Biochemist: The target is a DUF732 domain-containing protein from Mycobacterium: MANVEEHTQGFLVEWYGPQAPTNSIGDVVDRLNNSAASASTDGKQVRLLTAMGVPADDYAFGVFAAESAALVAQVCQDAGDPAQRISSAVGWMRSRDC

The starting nanobody is: DVQLVESGGGSVQAGGSLRLSCAASGRGVIILIMAWFRQAPGKEREFVVAINPLVGITSYADSVKGRFTISVDNAKDTVYLQMNSLKPEDTAVYYCAASEVLDYKEEAMDYWGLGTQVTVSS

A model of the two together, with the target as the first chain:
Amino acid sequence: MANVEEHTQGFLVEWYGPQAPTNSIGDVVDRLNNSAASASTDGKQVRLLTAMGVPADDYAFGVFAAESAALVAQVCQDAGDPAQRISSAVGWMRSRDC
Amino acid sequence: DVQLVESGGGSVQAGGSLRLSCAASGRGVIILIMAWFRQAPGKEREFVVAINPLVGITSYADSVKGRFTISVDNAKDTVYLQMNSLKPEDTAVYYCAASEVLDYKEEAMDYWGLGTQVTVSS
């Protein structure tokens, strides 16, 4: 509990179906990072933590740290990769201070 | 879970206006679609309009374009349907619906209200 980011929450974003960017996840990551960087320049806290494509399932996901789900949805929309589902996410991570 | 409560239905003369409201309550899920469907007597339920409340993107059925406007007040978790230039053909029970996925189809809706009656007389 000690190292929760005070202004951001975790969000899982999913893309699925034949158009899911399973083999092109790197291009999606580049677009998402550019979009998140533009939002961050405006003082809004949002960043992509990781993304993964699962080609066999026509499925991909990304994990964001952000102020809100609306900000995540807007970043994905502006990148040209509209989120098909967004969930509040929590996870265990090895912290630098543990 | 999400609960949806419609209001604002009523009777109006052709050419008139009504504003429907759908108040959403509940927690724990993120809604990507809020939509209105309608069902006239003896007809199947049909799509009217949808909005992604997080980004503001809308989709309208052709039969209502230019006459109906959907909007959202995220502070009140409420969507509105402004219905102008109403026609007798708009007479129906109007249902608010919501989906956790970005899909406007009736089958994709996870939550439904009980409906509000709209009657447009000649």

Structural biologist: All structures and effects of sequence changes here are inferred from predictions, not measured.

Biochemist: Numbering each chain sequentially, the first step is p.Val101His in the binder's CDR3, where valine rests against target Arg85. How does it affect the bound state?

Structural biologist: It is predicted to be greatly destabilised. No reliable pose emerges, so contacts cannot explain why. The starting design remains the template, our best so far.

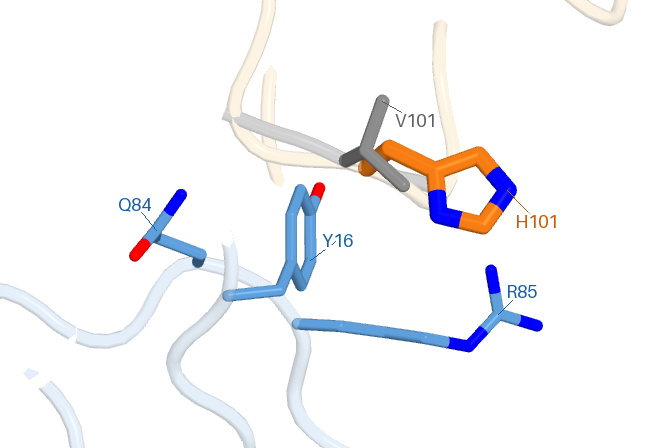
Substitution p.Val101His overlaid on the template's pose, with the old side chain gray, the new orange, and target Tyr16, Gln84 and Arg85 blue. The close-ups each come from a single predicted structure, whose polar contacts are dashed; the description keeps to bonds found in a majority of the models.

Biochemist: CDR3's Leu102 lies against target Gln84, and their backbones hydrogen-bond. Would p.Leu102Asn hurt the grip?

Structural biologist: No, predicted binding holds about steady. Asparagine keeps both interactions and hydrogen-bonds to the backbone of target Ala83, while binder Val101 loses contact with target Arg85, perhaps cancelling the gain. The template stays.

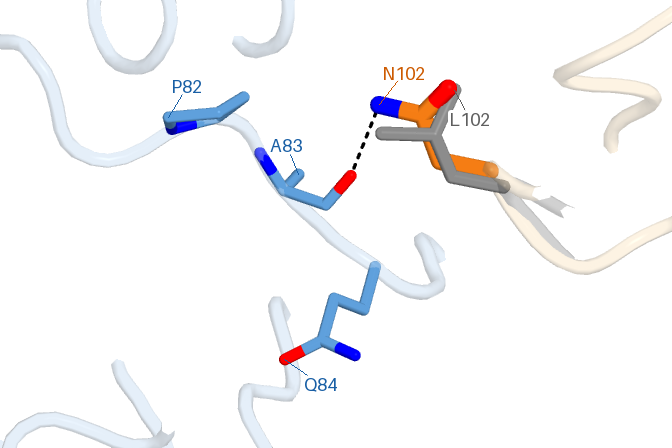
Substitution p.Leu102Asn beside target Pro82, Ala83 and Gln84.

Biochemist: CDR1's Ile30 touches target Phe11, Ala69, Ile86 and Ser87. In CDR2, Leu54 covers target Ala69, Ala70 and Ala73, and Val55 meets target Ala73 and Gln74. Do p.Ile30Leu, p.Leu54Met and p.Val55Lys together enhance affinity?

Structural biologist: No, predicted affinity is sharply diminished, with no dependable pose. Reshaping these nonpolar contacts and adding a charge may spoil the fit, but no single substitution can be blamed.

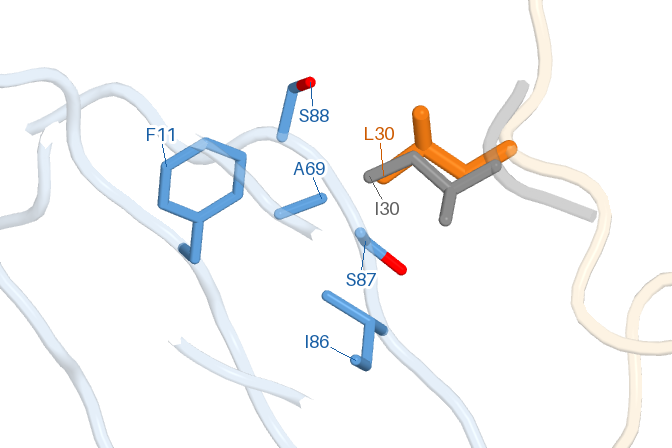
Substitution p.Ile30Leu overlaid on the template's pose, near target Phe11, Ala69, Ile86 and Ser87.

Biochemist: Next, p.Val101His and p.Leu102Asn, at the contacts with target Arg85 and Gln84, join p.Glu107Ser, at a CDR3 position without a steady partner. Is binding preserved, improved or reduced?

Structural biologist: Greatly improved in the prediction, and this becomes the template. His101 hydrogen-bonds to target Tyr16, while Asn102 holds target Gln84 and bonds to the Ala83 backbone. Binder Ser107 makes no lasting contact. Neither of the first two substitutions helps alone, so the gain may depend on the combination or on an indirect effect of replacing Glu107.

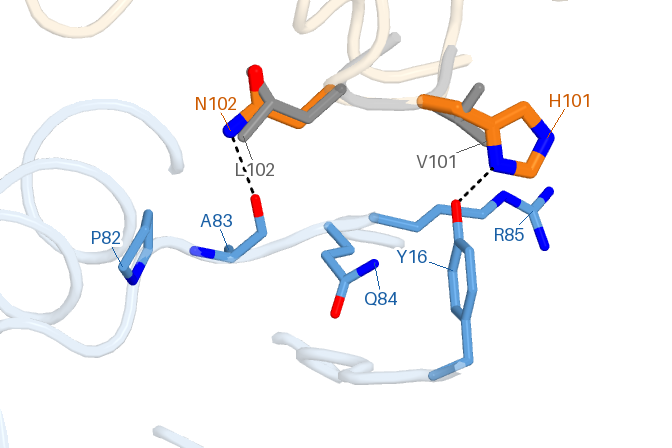
Substitutions p.Val101His and p.Leu102Asn with target Tyr16, Ala83, Gln84 and Arg85.

Biochemist: Suppose I say that p.His101Tyr, replacing the hydrogen-bond partner of target Tyr16, impairs recognition. True?

Structural biologist: True, modelled recognition is impaired. Tyrosine leans on target Tyr16 and Arg85 but lacks the hydrogen bond, suggesting that a larger ring's packing does not make up for histidine's polar fit.

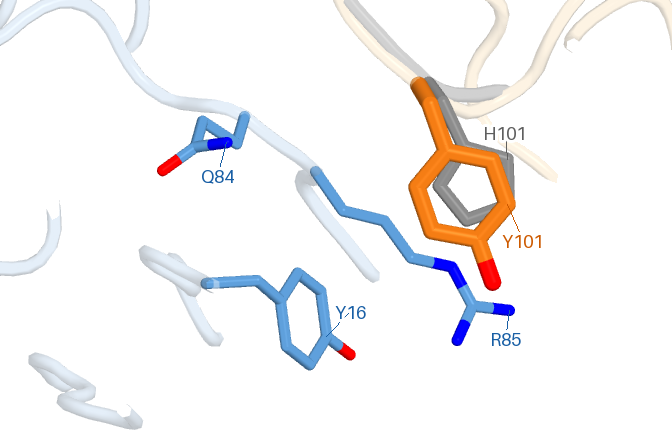
Substitution p.His101Tyr beside target Tyr16, Gln84 and Arg85.

Biochemist: CDR3's Tyr104 has no consistent target contact. What does p.Tyr104Glu do to the bound state?

Structural biologist: It is predicted to be stabilised, and Glu104 joins the template. Glutamate has no steady partner either, so the contacts leave this gain unexplained.

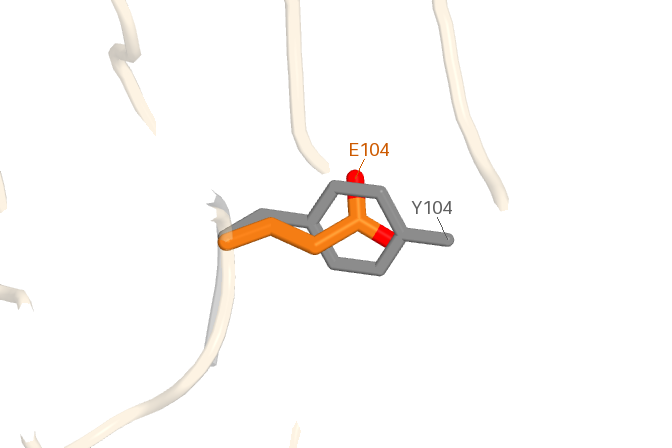
Substitution p.Tyr104Glu, with no target residue near enough to draw.

Biochemist: Binder Leu54 covers the target's helical alanines, CDR2's Ile57 touches target Gln77, and Asn102 engages target Ala83 and Gln84. Would p.Leu54Phe, p.Ile57Val and p.Asn102Glu together hurt the grip?

Structural biologist: Yes, predicted binding weakens greatly. Phenylalanine keeps the alanine contacts, but Val57 only grazes target Gln77, which binder Val55 now reaches. Glutamate holds target Gln84 without the Ala83 bond. Either loss could contribute.

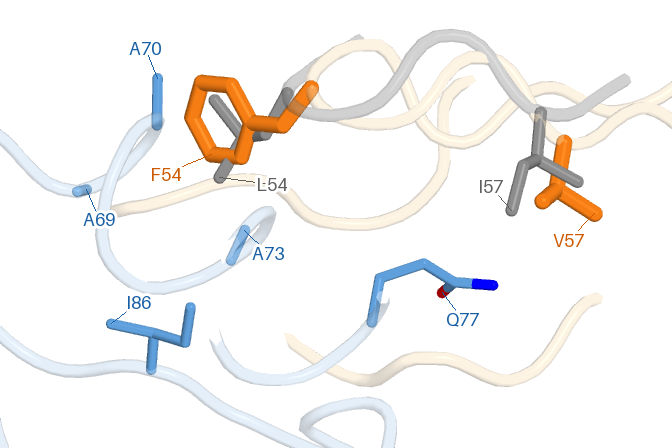
Substitutions p.Leu54Phe and p.Ile57Val with target Ala69, Ala70, Ala73 and Gln77.

Biochemist: In CDR3, His101 bonds to target Tyr16, while Asp103 and Ser107 lack steady partners. Does combining p.His101Pro, p.Asp103Asn and p.Ser107Glu enhance affinity over the template?

Structural biologist: No, computed affinity falls steeply, and the binder cannot be placed reliably. Proline cannot supply histidine's hydrogen bond and may distort the loop, though restoring Glu107 or replacing Asp103 could also matter.

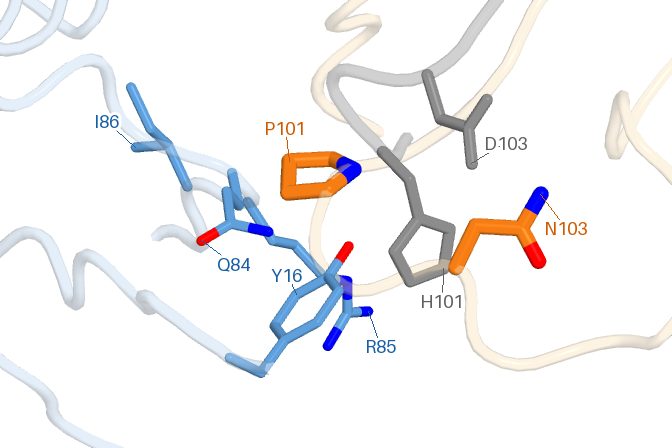
Substitutions p.His101Pro and p.Asp103Asn overlaid on the template's pose, near target Tyr16, Gln84, Arg85 and Ile86.

Biochemist: Binder Asn102 bonds to target Ala83 and Gln84. Is binding preserved, improved or reduced after p.Asn102Leu?

Structural biologist: Roughly preserved, by prediction. Leucine keeps target Gln84 and exchanges the Ala83 bond for packing against Pro82, apparently an even trade. So binder His101 does not need asparagine beside it in this background, although the template keeps Asn102.

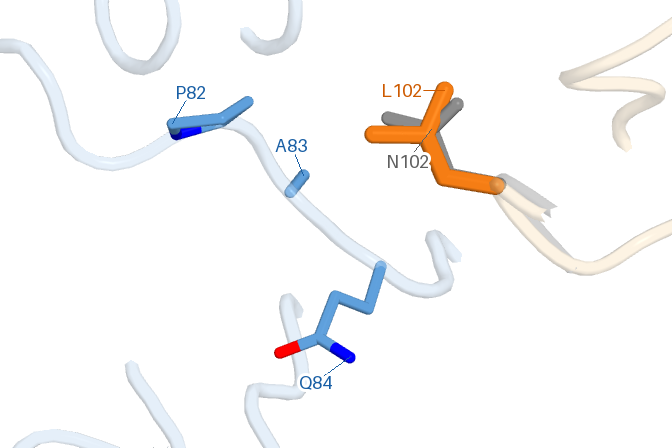
Substitution p.Asn102Leu beside target Pro82, Ala83 and Gln84.

Biochemist: CDR1's Leu32 lies along target strand residues Gln84, Arg85 and Ile86, while binder Leu54 and Ile57 meet the target's helical alanines and Gln77. Together, p.Leu32Met, p.Leu54Trp and p.Ile57His would impair recognition. True?

Structural biologist: True, predicted recognition suffers badly. Methionine touches only target Ala83 and Ile86, tryptophan loses Ala69, and histidine finds no stable contact. Packing seems to erode on both strand and helix, with each substitution's share unknown.

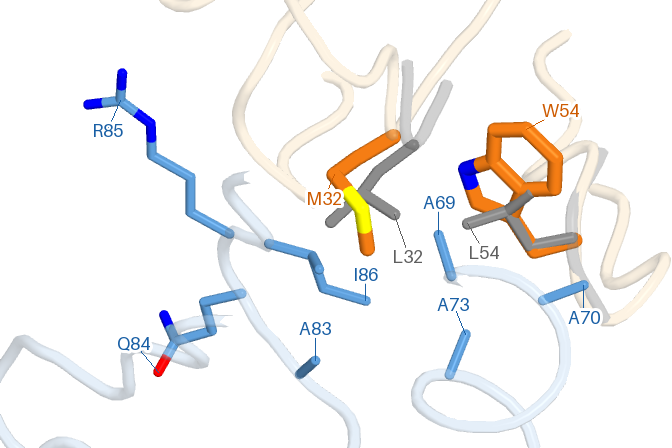
Substitutions p.Leu32Met and p.Leu54Trp with target Ala69, Ala70, Ala73 and Ala83 through Ile86.

Biochemist: Binder Leu54 and Val55 sit on the target helix, and His101 bonds to target Tyr16. How would you characterise the bound state with p.Leu54Tyr, p.Val55Gln and p.His101Asn?

Structural biologist: Strongly destabilised, as modelled. Asparagine still bonds to target Tyr16, but tyrosine loses Ala69, and glutamine leaves Ala73 and Gln74 for Gln77, which binder Ile57 releases. Binder Glu100 gains packing against target Arg85. Poorer helix coverage is a plausible cause.

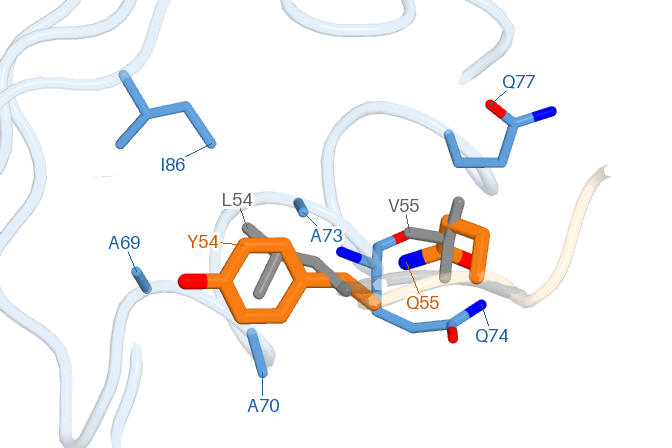
Substitutions p.Leu54Tyr and p.Val55Gln with target Ala69, Ala70, Ala73, Gln74 and Gln77.

Biochemist: CDR1's Gly28 and CDR3's Ser107 have no regular partners, whereas Ile57 touches target Gln77. Would p.Gly28Ser, p.Ile57Arg and p.Ser107Gly loosen the grip?

Structural biologist: Yes, binding is expected to be far weaker. Without a trustworthy pose, I cannot tell whether the long, charged arginine or altered loop flexibility is responsible.

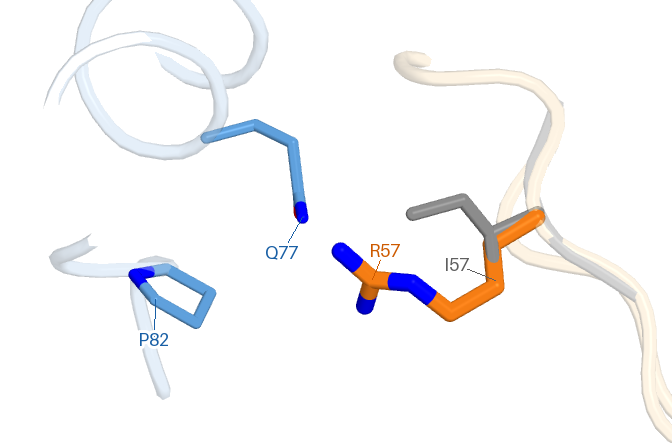
Substitution p.Ile57Arg overlaid on the template's pose, near target Gln77 and Pro82.

Biochemist: Binder Asn102's side chain bonds to the backbone of target Ala83. Does p.Asn102Asp enhance affinity?

Structural biologist: No, predicted affinity is diminished. The contacts with target Gln84 survive, but the Ala83 bond disappears, probably because aspartate, though similar in shape, lacks the amide hydrogen to donate to a backbone carbonyl.

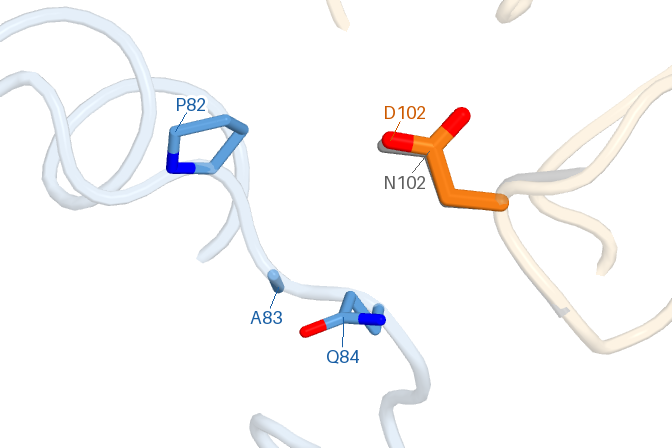
Substitution p.Asn102Asp beside target Pro82, Ala83 and Gln84.

Biochemist: Now take p.Leu54Phe and p.Val55Leu, facing the target's helical alanines and Gln74, with p.Asn102Ser, facing its Ala83 and Gln84. Is binding preserved, improved or reduced?

Structural biologist: Reduced, in the prediction. Phenylalanine retains the alanines, Leu55 extends to target Gln77 while binder Ile57 loses it, and serine misses the Ala83 bond. That missing bond or the rearranged helix packing could be the cost.

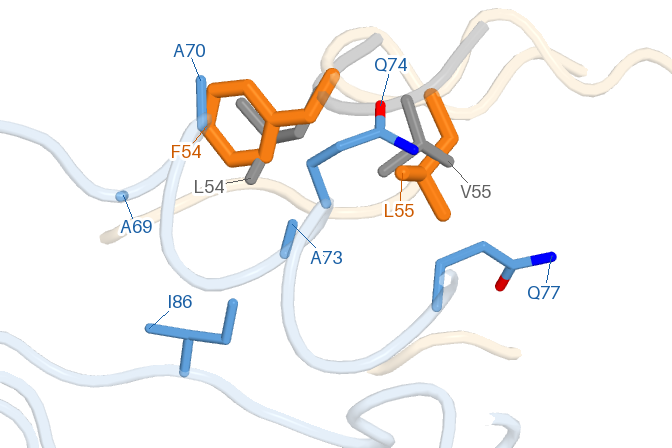
Substitutions p.Leu54Phe and p.Val55Leu with target Ala69, Ala70, Ala73, Gln74 and Gln77.

Biochemist: Binder Leu54 covers target Ala69, Ala70 and Ala73. Is it true that p.Leu54Asn impairs recognition?

Structural biologist: Not true; predicted recognition stays about level, and the template is unchanged. Asparagine keeps target Ala70 and Ala73, binder Ile30 trades target Phe11 for Ser88, and binder Val55 gains target Gln77. These adjustments may offset losing Ala69.

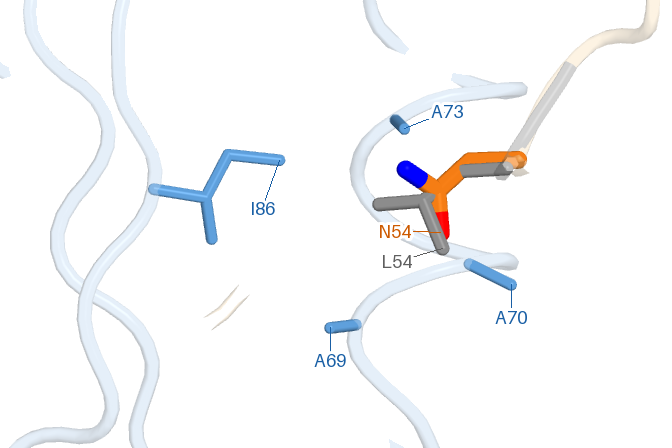
Substitution p.Leu54Asn beside target Ala69, Ala70, Ala73 and Ile86.

Biochemist: How does p.Asn102Ser alone, at the contact with target Ala83 and Gln84, affect the bound state?

Structural biologist: The modelled complex is destabilised. Serine keeps target Gln84 but seems too short for either asparagine's bond to Ala83 or leucine's packing against Pro82.

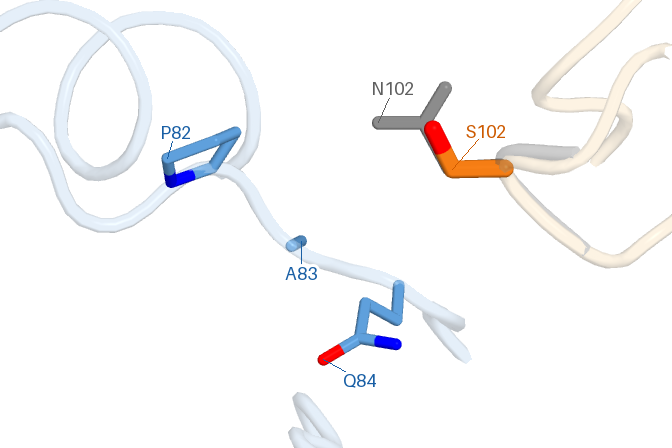
Substitution p.Asn102Ser beside target Pro82, Ala83 and Gln84.

Biochemist: Binder Leu32 spans target Gln84, Arg85 and Ile86. Would p.Leu32Pro hurt the grip?

Structural biologist: Yes, predicted binding is much weaker. Proline merely brushes target Gln84, and binder Leu54 loses target Ala69. The ring probably lacks the reach to cover the strand and may also strain the binder's backbone.

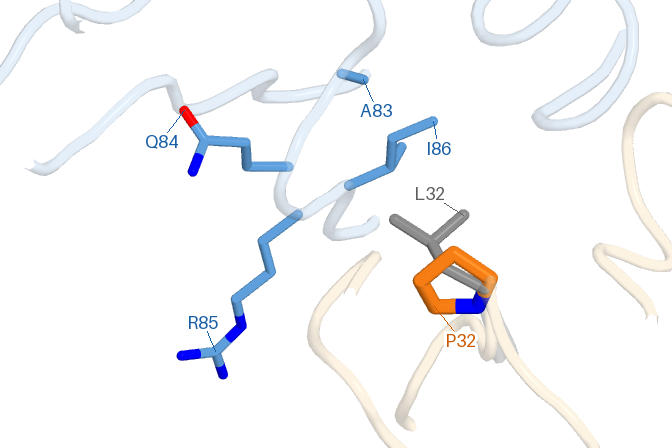
Substitution p.Leu32Pro beside target Ala83, Gln84, Arg85 and Ile86.

Biochemist: Binder Val55 nestles against target Ala73 and Gln74. Does p.Val55Ala enhance affinity?

Structural biologist: No, computed affinity is greatly diminished. Alanine loses both contacts and only skims target Gln77, suggesting that valine's branched side chain supplies important packing against the helix.

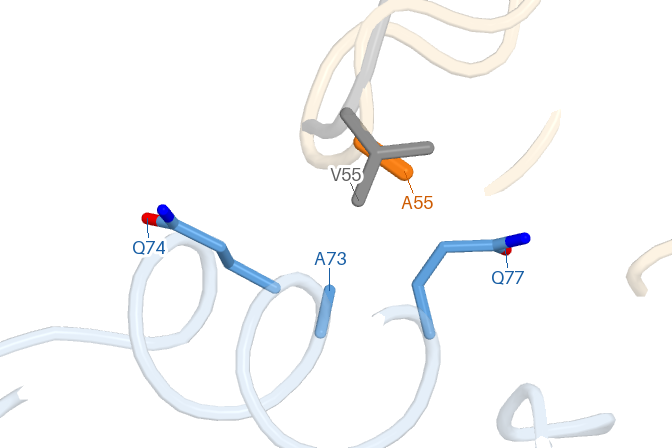
Substitution p.Val55Ala beside target Ala73, Gln74 and Gln77.

Biochemist: Which design is best overall?

Structural biologist: The template carrying p.Val101His, p.Leu102Asn, p.Tyr104Glu and p.Glu107Ser. It is predicted to bind far better than the start, with a confidently modelled interface: DVQLVESGGGSVQAGGSLRLSCAASGRGVIILIMAWFRQAPGKEREFVVAINPLVGITSYADSVKGRFTISVDNAKDTVYLQMNSLKPEDTAVYYCAASEHNDEKESAMDYWGLGTQVTVSS

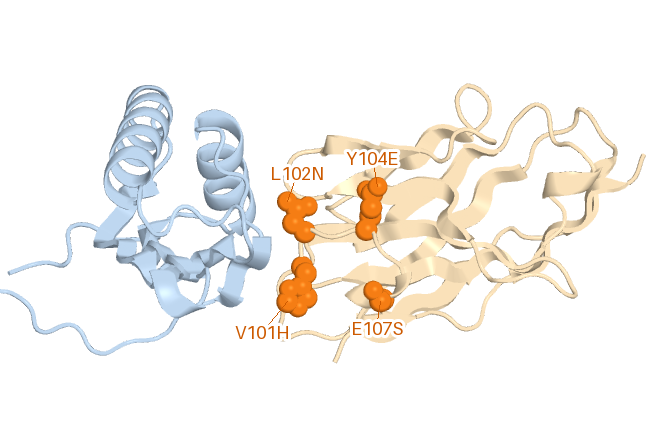
The final complex, with the target pale blue, the binder pale orange, and side chains differing from the start as orange spheres.

Biochemist: What does this target want from a binder?

Structural biologist: The predictions favour aliphatic side chains over its strand and helix: binder Ile30 and Leu32 in CDR1, and Leu54, Val55 and Ile57 in CDR2. Single substitutions support Leu32 and Val55 most clearly, while position 54 tolerates asparagine.

In CDR3, the favoured design keeps Glu100's salt bridge to target Arg85 and His101's hydrogen bond to target Tyr16, though histidine fares badly when added alone to the starting design. Position 102 pairs its backbone with target Gln84 and does best with a further contact, from asparagine to target Ala83 or leucine to target Pro82. Binder Glu104 helps without a steady contact, and Ser107 is supported only in combination.

The predictions argue against proline at binder position 32, alanine at 55, tyrosine at 101, and aspartate or serine at 102. Aromatic residues at 54 and replacements of Ile30 or Ile57 also deserve caution, although they appear only alongside other substitutions.